Engineer: Let's start with the surface that VH and VL cover. It belongs to a putative tail fiber protein from an unclassified member of the Caudoviricetes, and the chain shown may be one domain of it. Here are the sequences.

Target: MSVLLKNNARTTLATAISSVDTLIRVRVGHGDMFPTPTKPEEWFPVTIEDESGNIEVCRASLRNGDAISVQRGAEGSQARAFIAGAAVELRLTAGALADLKGMGGAGKLLLNITDAKLEGQ

Starting VH and VL: VH: EVQLQQSGPELVKPGASVKISCKASGYTGSYLVINWVKQSHGKNLEWIGLINLYDGVTRYNQKFKGKATLTVDKSSRTAYMELLSLTSEDSAVYYCARLGVFYGEFHVWGAGTTVTVSS VL: DIQMTQTTSSLSASLGDRVTISCRASQDIIFALHWYQQKPDGTVNLLIFYISRLNSGVPSRFSGSGSGTDYSLTISNLEQEDIATYFCQQNYDYPPTFGGGTKLEIK

A model of the two together, with the target as the first chain:
């Protein structure tokens, strides 16, 4: 797996989703705030949070414009319904950090420092 | 690894209903979605719908609304599909399949349940 | 609905041959293309997901390729156990849809 990160990726759901929907839509024109996976091993974390503080962690495998294809209920979270307007953000999760640490073997992690969230800053 | 065990073949009369099952075992994650697929002899595979075994939330192919009803027994991790008002066109093999965790593939399939509607 | 088309419904080849099965989508489905093998006894197995990724336990003689609307499954060095019907599937948007299948027979 090869996690992609991007600074300031935050928006809201354009349409409500149920616990079984795997294609989420963000506000028109906001999809470009998020990475675009170009290889099957690439992914990025997506966190959905509503005004009541319910949180779900998802893993995005595909983005086409404002439509993001995700695995629901990732990293021990529960898939659930969210209404339109729920926050949608790329947050550095434990799984994303573990993936970055696993890249230390034969390869190098290339980060754009302005696009990455790193601890100690 | 998830394993899906489907109920045995059904021979039913036109106008009746039938309820077939798909029991999931070996699953340890927090997200388990079962898809149902119809295969008629000489025809393509058709997706019927899906059900989340955690909360019972469903989604249906419009073609099968009113024909198929998906339910779950959460304690036994068993998905059910009920087919209503059976006709000869409902004679098919019905598969259940687990939705893959990351890519949306149908990762594991049951062996299929043959439903034969005989008039 | 996104229509998936496999124009070849059956295909006959010899052991050791290289066989290519085509699949076309009615719109761009990005990476969301999967291949399944249905054995003559009705058993269905995932072969390839996300265009080209082999499922665990699938022999390396199977490969997938394609992009946009045009996809293919290639079987090199055909073996007797490869007698089956092969289906492509999109799961980019609801409803998931399947190609009509390509039945592979070995002479």
């Amino acid at each position: 797996m090869s996690v992609l990160l991007k600074n300031n990726a935050r928006t809201t759901l354009a349409t409500a989703i149920s616990s079984v929907d795997t294609l989420i839509r963000v506000r028109v024109g906001h999809g470009d705030m998020f990475p675009t996976p170009t290889k099957p091993e690439e992914w990025f974390p997506v966190t959905i949070e509503d005004e009541s503080g319910n949180i779900e962690v998802c893993r995005a495998s595909l983005r086409n414009g404002d439509a993001i294809s995700v695995q629901r209920g990732a990293e021990g979270s529960q898939a659930r319904a969210f209404i339109a307007g729920a926050a949608v953000e790329l947050r550095l999760t434990a799984g994303a950090l573990a993936d970055l640490k696993g890249m230390g073997g034969a390869g190098k992690l290339l980060l754009n420092i302005t696009d990455a969230k790193l601890e100690g800053q | 690894e998830v394993q899906l065990q489907q109920s045995g073949p059904e021979l039913v009369k036109p106008g009746a209903s039938v309820k077939i099952s798909c029991k999931a075992s070996g699953y340890t994650g927090s997200y388990l979605v079962i898809n149902w697929v119809k295969q008629s002899h000489g025809k393509n595979l058709e997706w019927i719908g899906l059900i989340n075994l955690y909360d019972g939330v469903t989604r249906y192919n419009q073609k099968f609304k009113g024909k198929a009803t998906l339910t779950v027994d959460k304690s036994s991790r068993t998905a059910y599909m009920e087919l209503l008002s059976l006709t000869s066109e409902d004679s098919a093999v019905y598969y259940c399949a687990r939705l893959g965790v990351f890519y949306g593939e149908f990762h594991v399939w049951g062996a299929g349940t043959t439903v034969t509607v005989s008039s | 609905d996104i229509q998936m088309t496999q124009t070849t419904s059956s295909l006959s080849a010899s052991l050791g041959d290289r066989v290519t099965i085509s699949c076309r989508a009615s719109q761009d489905i990005i990476f969301a293309l999967h291949w399944y093998q249905q054995k003559p006894d009705g058993t269905v197995n995932l072969l390839i997901f996300y265009i080209s990724r082999l499922n665990s336990g699938v022999p390396s003689r199977f490969s997938g390729s394609g992009s946009g609307t045009d996809y293919s499954l290639t079987i090199s060095n055909l073996e007797q156990e490869d007698i089956a019907t092969y289906f492509c599937q999109q799961n980019y948007d609801y409803p998931p849809t399947f190609g009509g299948g390509t039945k592979l027979e070995i002479k």

What does the covered surface look like?

Analyst: It is a patch of strands edged by loops. The strands contribute L23, R25, the run from R59 to N64, A67, S69 and Q71. The loops add M1, S18 to T22, P37 to E41, W43, R72, Q78 and A79. So greasy spots such as L62, V20 and W43 lie among polar and charged residues. Residues are numbered sequentially along each chain, and any residue I don't assign to VH or VL is the target's.

In the starting model, F102 of VH covers M1, W43, R59 and Q71, while F31 of VL lies on P37, T38 and L62. N52 and D55 of VH hydrogen-bond to S19, and R59 of VH forms a salt bridge with D21. All of this is computed: a structure prediction model supplies the poses, and its own interface score, not a lab assay, judges each change. Whether any of these designs really binds is unknown.

Engineer: The first swap is V101G, in CDR-H3 of VH. What happens when that side chain is removed?

Analyst: The mutant is predicted to stabilize the complex, so it becomes the parent. V101 rests on Q71, and G101 hardly reaches it. Elsewhere, F102 of VH gains contact with A60, and Y94 of VL gains a hydrogen bond to T22. Perhaps a greasy valine adds little against polar Q71, so losing it costs little.

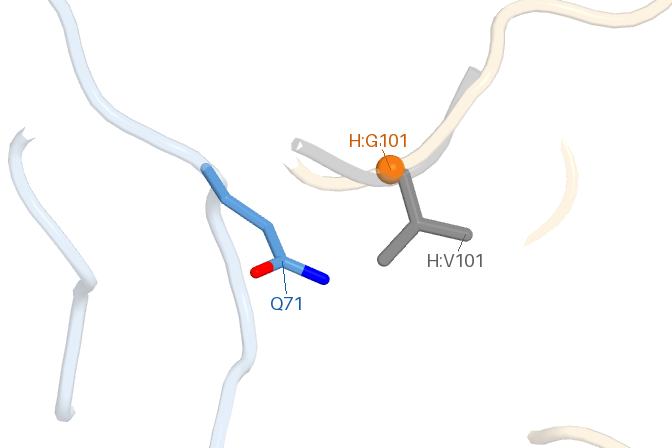
Close-up of V101G in VH, with the old side chain in gray, the new one in orange and the target's Q71 in blue. Each close-up shows one of several predicted models, with close polar atoms joined by dashes; the discussion ignores those that don't recur across predictions.

Engineer: Two positions along in the same loop, Y103F removes only a hydroxyl. Does that matter?

Analyst: By the score, this mutant is far inferior to the parent, and V101G stays as the design to build on. Y103 only grazes M1 and P40, whereas F103 settles against M1. Meanwhile F102 of VH loses A60 and S61, and Y92 of VL loses its hydrogen bond to N64. The more hydrophobic ring may favor M1 at its neighbors' expense, but the contacts don't prove that.

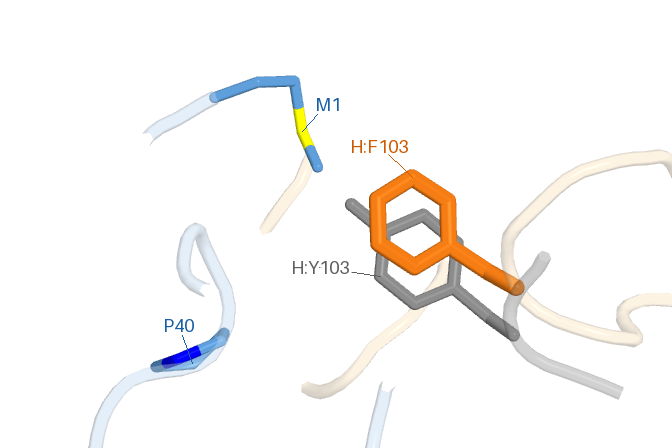
Close-up of Y103F in VH, with the target's M1 and P40.

Engineer: Next is F102R, also in CDR-H3, trading an aromatic ring for a positive charge.

Analyst: It scores below the parent, which is kept. F102 covers M1, W43, R59, A60, S61 and Q71; R102 keeps only M1 and R59. The likely problem is charge, since the new arginine sits close to the target's own arginine, R59, and like charges repel. The hydrogen bond from Y94 of VL to T22 also disappears.

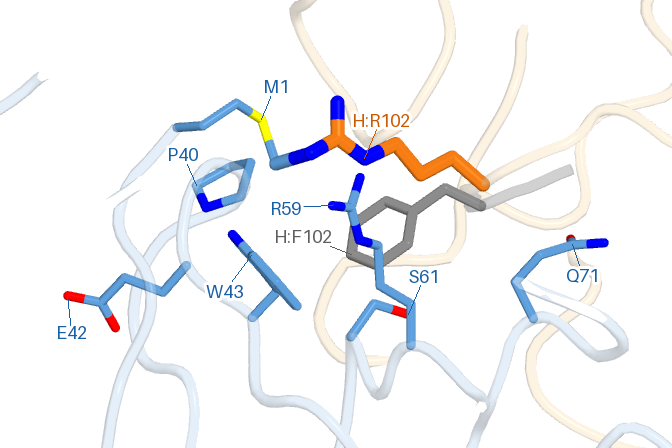
Close-up of F102R in VH, with the target's M1, P40, E42, W43, R59, S61 and Q71.

Engineer: L99R puts an arginine at the start of the same loop. Does it fare any differently?

Analyst: Yes, predicted affinity is higher, and L99R joins V101G in the parent. L99 has no steady contact with the target, while R99 packs against T22 and hydrogen-bonds to it. A plausible reason is that a long, polar side chain suits this polar neighbor better than leucine does.

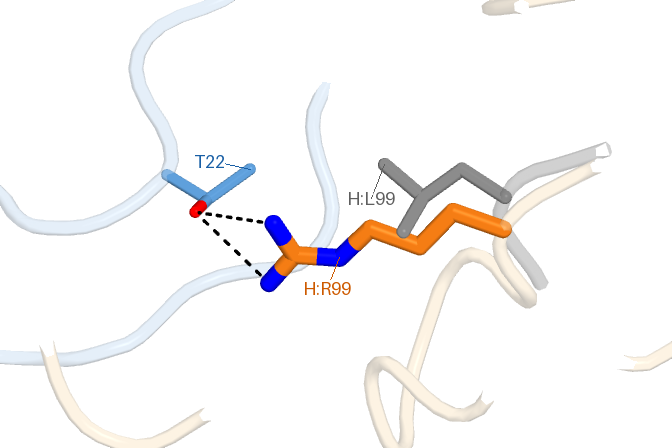
Close-up of L99R in VH, with the target's T22.

Engineer: Back to position 102, this time with F102W. The ring stays aromatic but gets bigger.

Analyst: The mutant is less likely to bind, by the model, so F102 remains. W102 still packs on M1, W43 and R59 but gives up A60, S61 and Q71. Y54 of VH picks up Q78, while Y94 of VL loses T22. Size is the probable issue: the bulkier ring seems to fit this patch less well than phenylalanine.

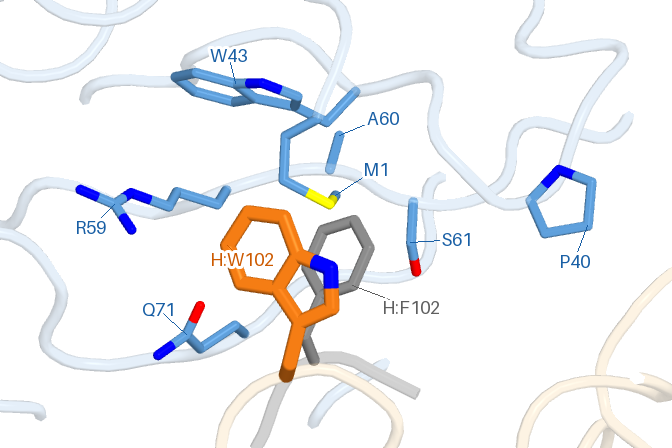
Close-up of F102W in VH, with the target's M1, P40, W43, R59, A60, S61 and Q71.

Engineer: And Y103R, which brings a charge to position 103?

Analyst: It is predicted to destabilize the complex badly, and the parent holds. In the current parent, Y103 hydrogen-bonds to the backbone of P40. R103 makes more bonds, to S61 and to the backbones of K39, P40 and S61, yet the score drops sharply. Contacts alone don't explain that. One possible cost is bringing a positive charge close to K39, which is also positive.

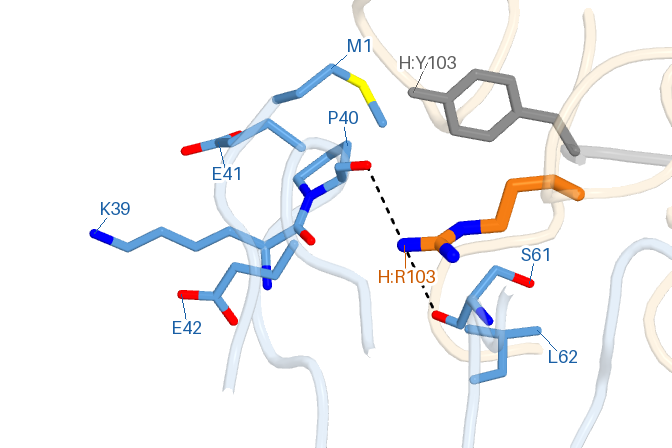
Close-up of Y103R in VH, with the target's M1, K39, P40, E41, E42, S61 and L62.

Engineer: Over to CDR-H1 of VH. S30V replaces a small polar residue with a small greasy one.

Analyst: Predicted affinity is lower, so S30 stays. The serine merely brushes Q78, and V30 has no steady contact at all. Y54 of VH does gain a hydrogen bond and packing on Q78, but that doesn't rescue the score. Valine may simply be too hydrophobic for this polar edge, though so slight a contact makes the explanation tentative.

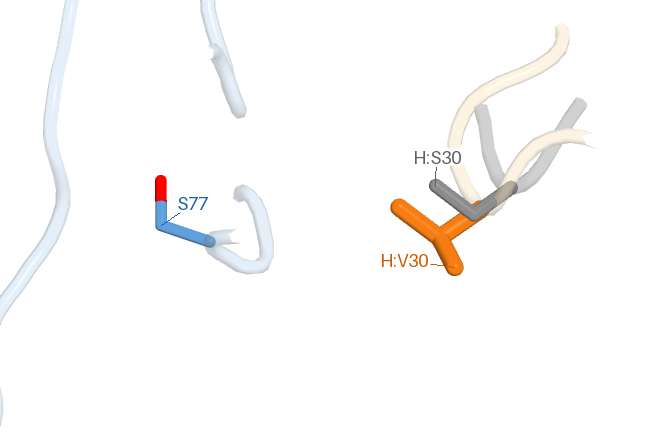
Close-up of S30V in VH, with the target's S77.

Engineer: Now a pair of swaps, R59Q/Y92L: the first in CDR-H2 of VH, the second in CDR-L3 of VL.

Analyst: The score barely moves, and neither swap is carried forward. R59 of VH has a salt bridge with D21, while Q59, being uncharged, only skims V20 and D21. Y92 of VL packs on L62 and hydrogen-bonds to N64; L92 lightly touches L23, L62 and S69. Both sites lose contacts at no clear net cost, and the pair can't show whether one swap offsets the other.

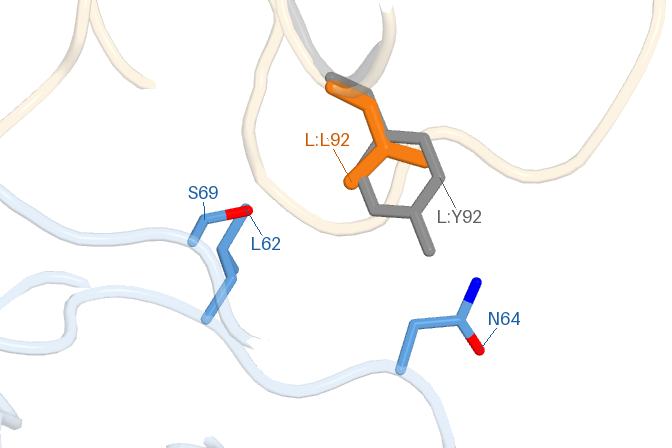
Close-up of Y92L in VL, with the target's L62, N64 and S69.

Engineer: F31Y is next, in CDR-L1 of VL. It adds a single hydroxyl to the ring.

Analyst: The mutant scores below the parent, and F31 is retained. The phenylalanine lies across P37, T38, K39 and L62, but Y31 keeps only L62. The hydrogen bond from Y94 of VL to T22 goes too. The added polarity may suit this packing site poorly.

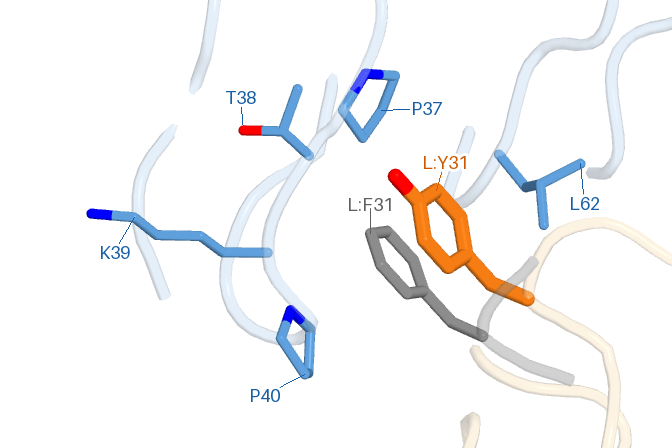
Close-up of F31Y in VL, with the target's P37, T38, K39, P40 and L62.

Engineer: Another double, both in VH: S30T/N52M, in CDR-H1 and CDR-H2.

Analyst: This one is far less likely to bind, by the model, and the parent is unchanged. T30 loses the serine's faint touch on Q78. N52 hydrogen-bonds to S19 and packs on V20; M52 keeps V20 but not the bond. Methionine's nonpolar side chain can't replace that bond, which may be much of the loss, but the swaps aren't tested separately.

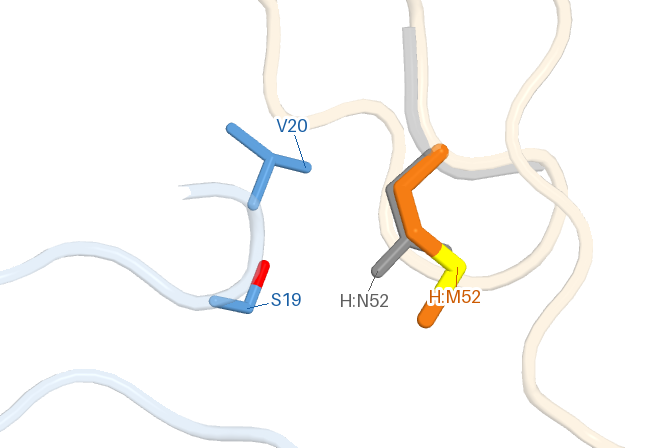
Close-up of N52M in VH, with the target's S19 and V20.

Engineer: In CDR-L1 of VL, I30L only changes where the side chain branches. Is that enough to register?

Analyst: It is: the mutant is superior by the score, and I30L joins V101G and L99R in the parent. I30 packs on L62 and N64, and L30 on L62 alone. D93 of VL gains contact with L23. The contacts don't really account for the gain; a slightly better fit of leucine against L62 is only a guess.

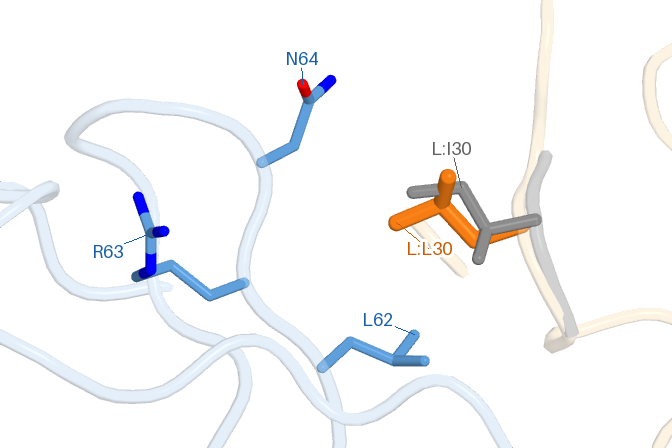
Close-up of I30L in VL, with the target's L62, R63 and N64.

Engineer: Position 31 of VL again, with F31E: a negative charge in place of the ring.

Analyst: The complex is predicted to be strongly destabilized, so F31 stays. It packs on T38, K39 and L62, and E31 has no steady contact. Nearby, L30 and Y92 of VL both lose L62, and D93 loses L23. A charged side chain can't replace the ring's hydrophobic packing, which is the likeliest reason.

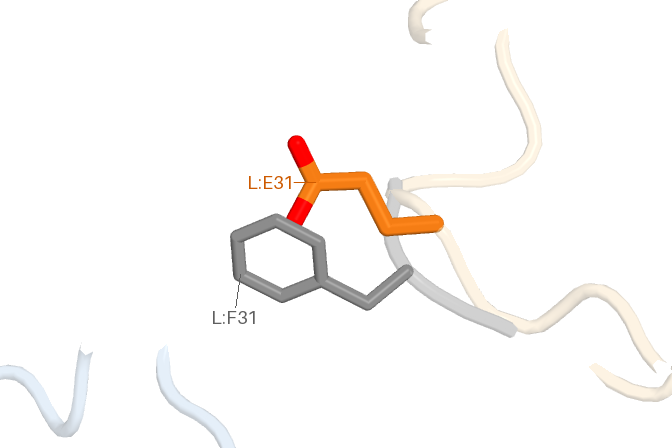
Close-up of F31E in VL, with the old binder laid onto the new pose and no target residue close enough to be drawn.

Engineer: What about Y103G in VH, which takes the whole side chain off position 103?

Analyst: It scores level with the parent, and Y103 is kept. The tyrosine only skims M1 and P40 here, and G103 has no steady contact. The changes elsewhere are mixed: R99 of VH bonds to the backbone of V20, while F102 loses A60 and Y94 of VL loses the backbone of V20. With so little contact to begin with, removing the side chain may cost little.

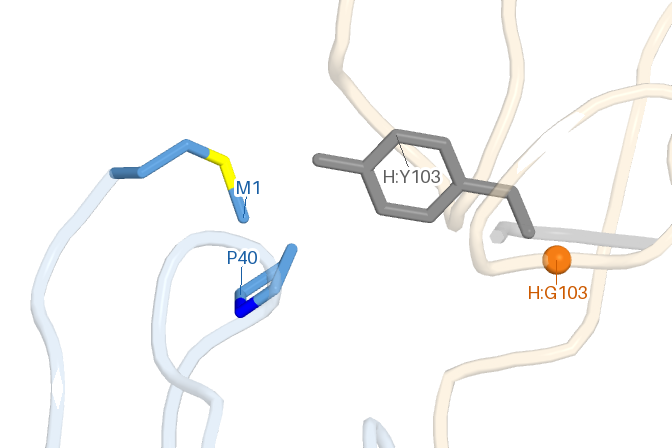
Close-up of Y103G in VH, with the target's M1 and P40.

Engineer: Then G101K/P96Y, combining CDR-H3 of VH with CDR-L3 of VL.

Analyst: The pair is predicted to stabilize the complex, and both swaps enter the parent alongside L99R and I30L, with K101 replacing G101. Neither makes much direct contact: K101 barely meets Q71, as G101 does, and Y96 just reaches T22. R99 of VH gains the backbone of V20, Y50 of VL gains S61, and Y92 of VL gains L23, while Y94 of VL loses the backbone of V20. The benefit can't be assigned to either swap.

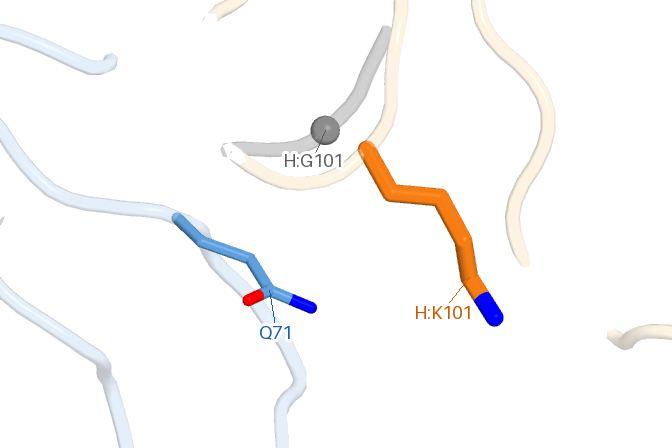
Close-up of G101K in VH, with the target's Q71.

Engineer: And R59N, in CDR-H2 of VH, now on its own?

Analyst: It makes no real difference to the score, so the parent keeps R59. The salt bridge with D21 is gone, and N59 only brushes V20 and D21. Y54 of VH loses its hydrogen bond to Q78, while Y94 of VL regains the backbone of V20. That salt bridge seems to contribute little to the prediction, perhaps because other contacts compensate.

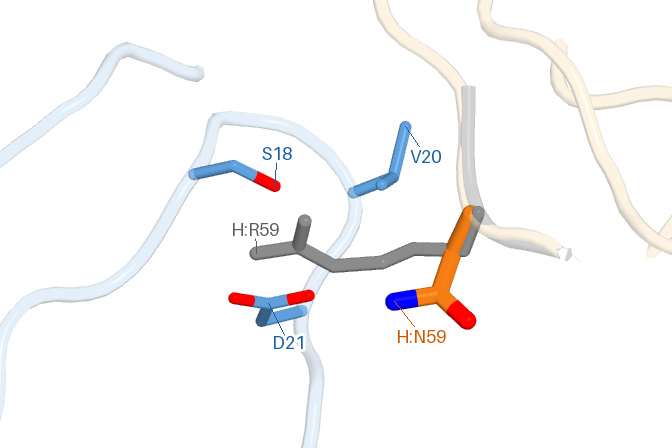
Close-up of R59N in VH, with the target's S18, V20 and D21.

Engineer: Which design comes out on top, and how does it compare with the start?

Analyst: The best is the mutant carrying L99R and V101K in VH with I30L and P96Y in VL. It scores far above the starting design, and its predicted interface is confident.

Best VH and VL: VH: EVQLQQSGPELVKPGASVKISCKASGYTGSYLVINWVKQSHGKNLEWIGLINLYDGVTRYNQKFKGKATLTVDKSSRTAYMELLSLTSEDSAVYYCARRGKFYGEFHVWGAGTTVTVSS VL: DIQMTQTTSSLSASLGDRVTISCRASQDILFALHWYQQKPDGTVNLLIFYISRLNSGVPSRFSGSGSGTDYSLTISNLEQEDIATYFCQQNYDYPYTFGGGTKLEIK

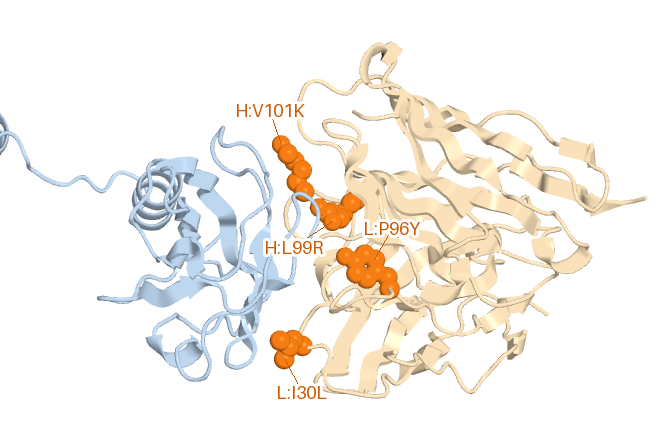
The whole final complex, with the target in pale blue, the binder in pale orange and the side chains that differ from the start as orange spheres.

Engineer: So what does this target want from a binder?

Analyst: The predictions favor two phenylalanines as anchors. F102 of VH covers the patch from M1 and W43 to Q71, and both arginine and tryptophan do worse there. F31 of VL lies over T38 to P40 and L62; tyrosine is worse and glutamate much worse. Keep both sites aromatic, uncharged and no larger or more polar than phenylalanine.

Around them, polar reach helps. Arginine at VH 99 is favored beside V20 and T22. N52 of VH is worth keeping for its bond to S19, though its replacement was only modelled together with S30T. Serine is favored over valine at VH 30, and leucine over isoleucine at VL 30.

Some positions are more forgiving. VH 59 tolerates asparagine, so its salt bridge with D21 looks dispensable. VH 101 needs no large greasy side chain: glycine improves on valine, but lysine's share of the later gain is unresolved because P96Y came with it. VH 103 accepts tyrosine or glycine, but phenylalanine and arginine are both strongly disfavored.

The broader lesson is that more contacts don't guarantee a better score: R103 gains bonds and still falls far behind.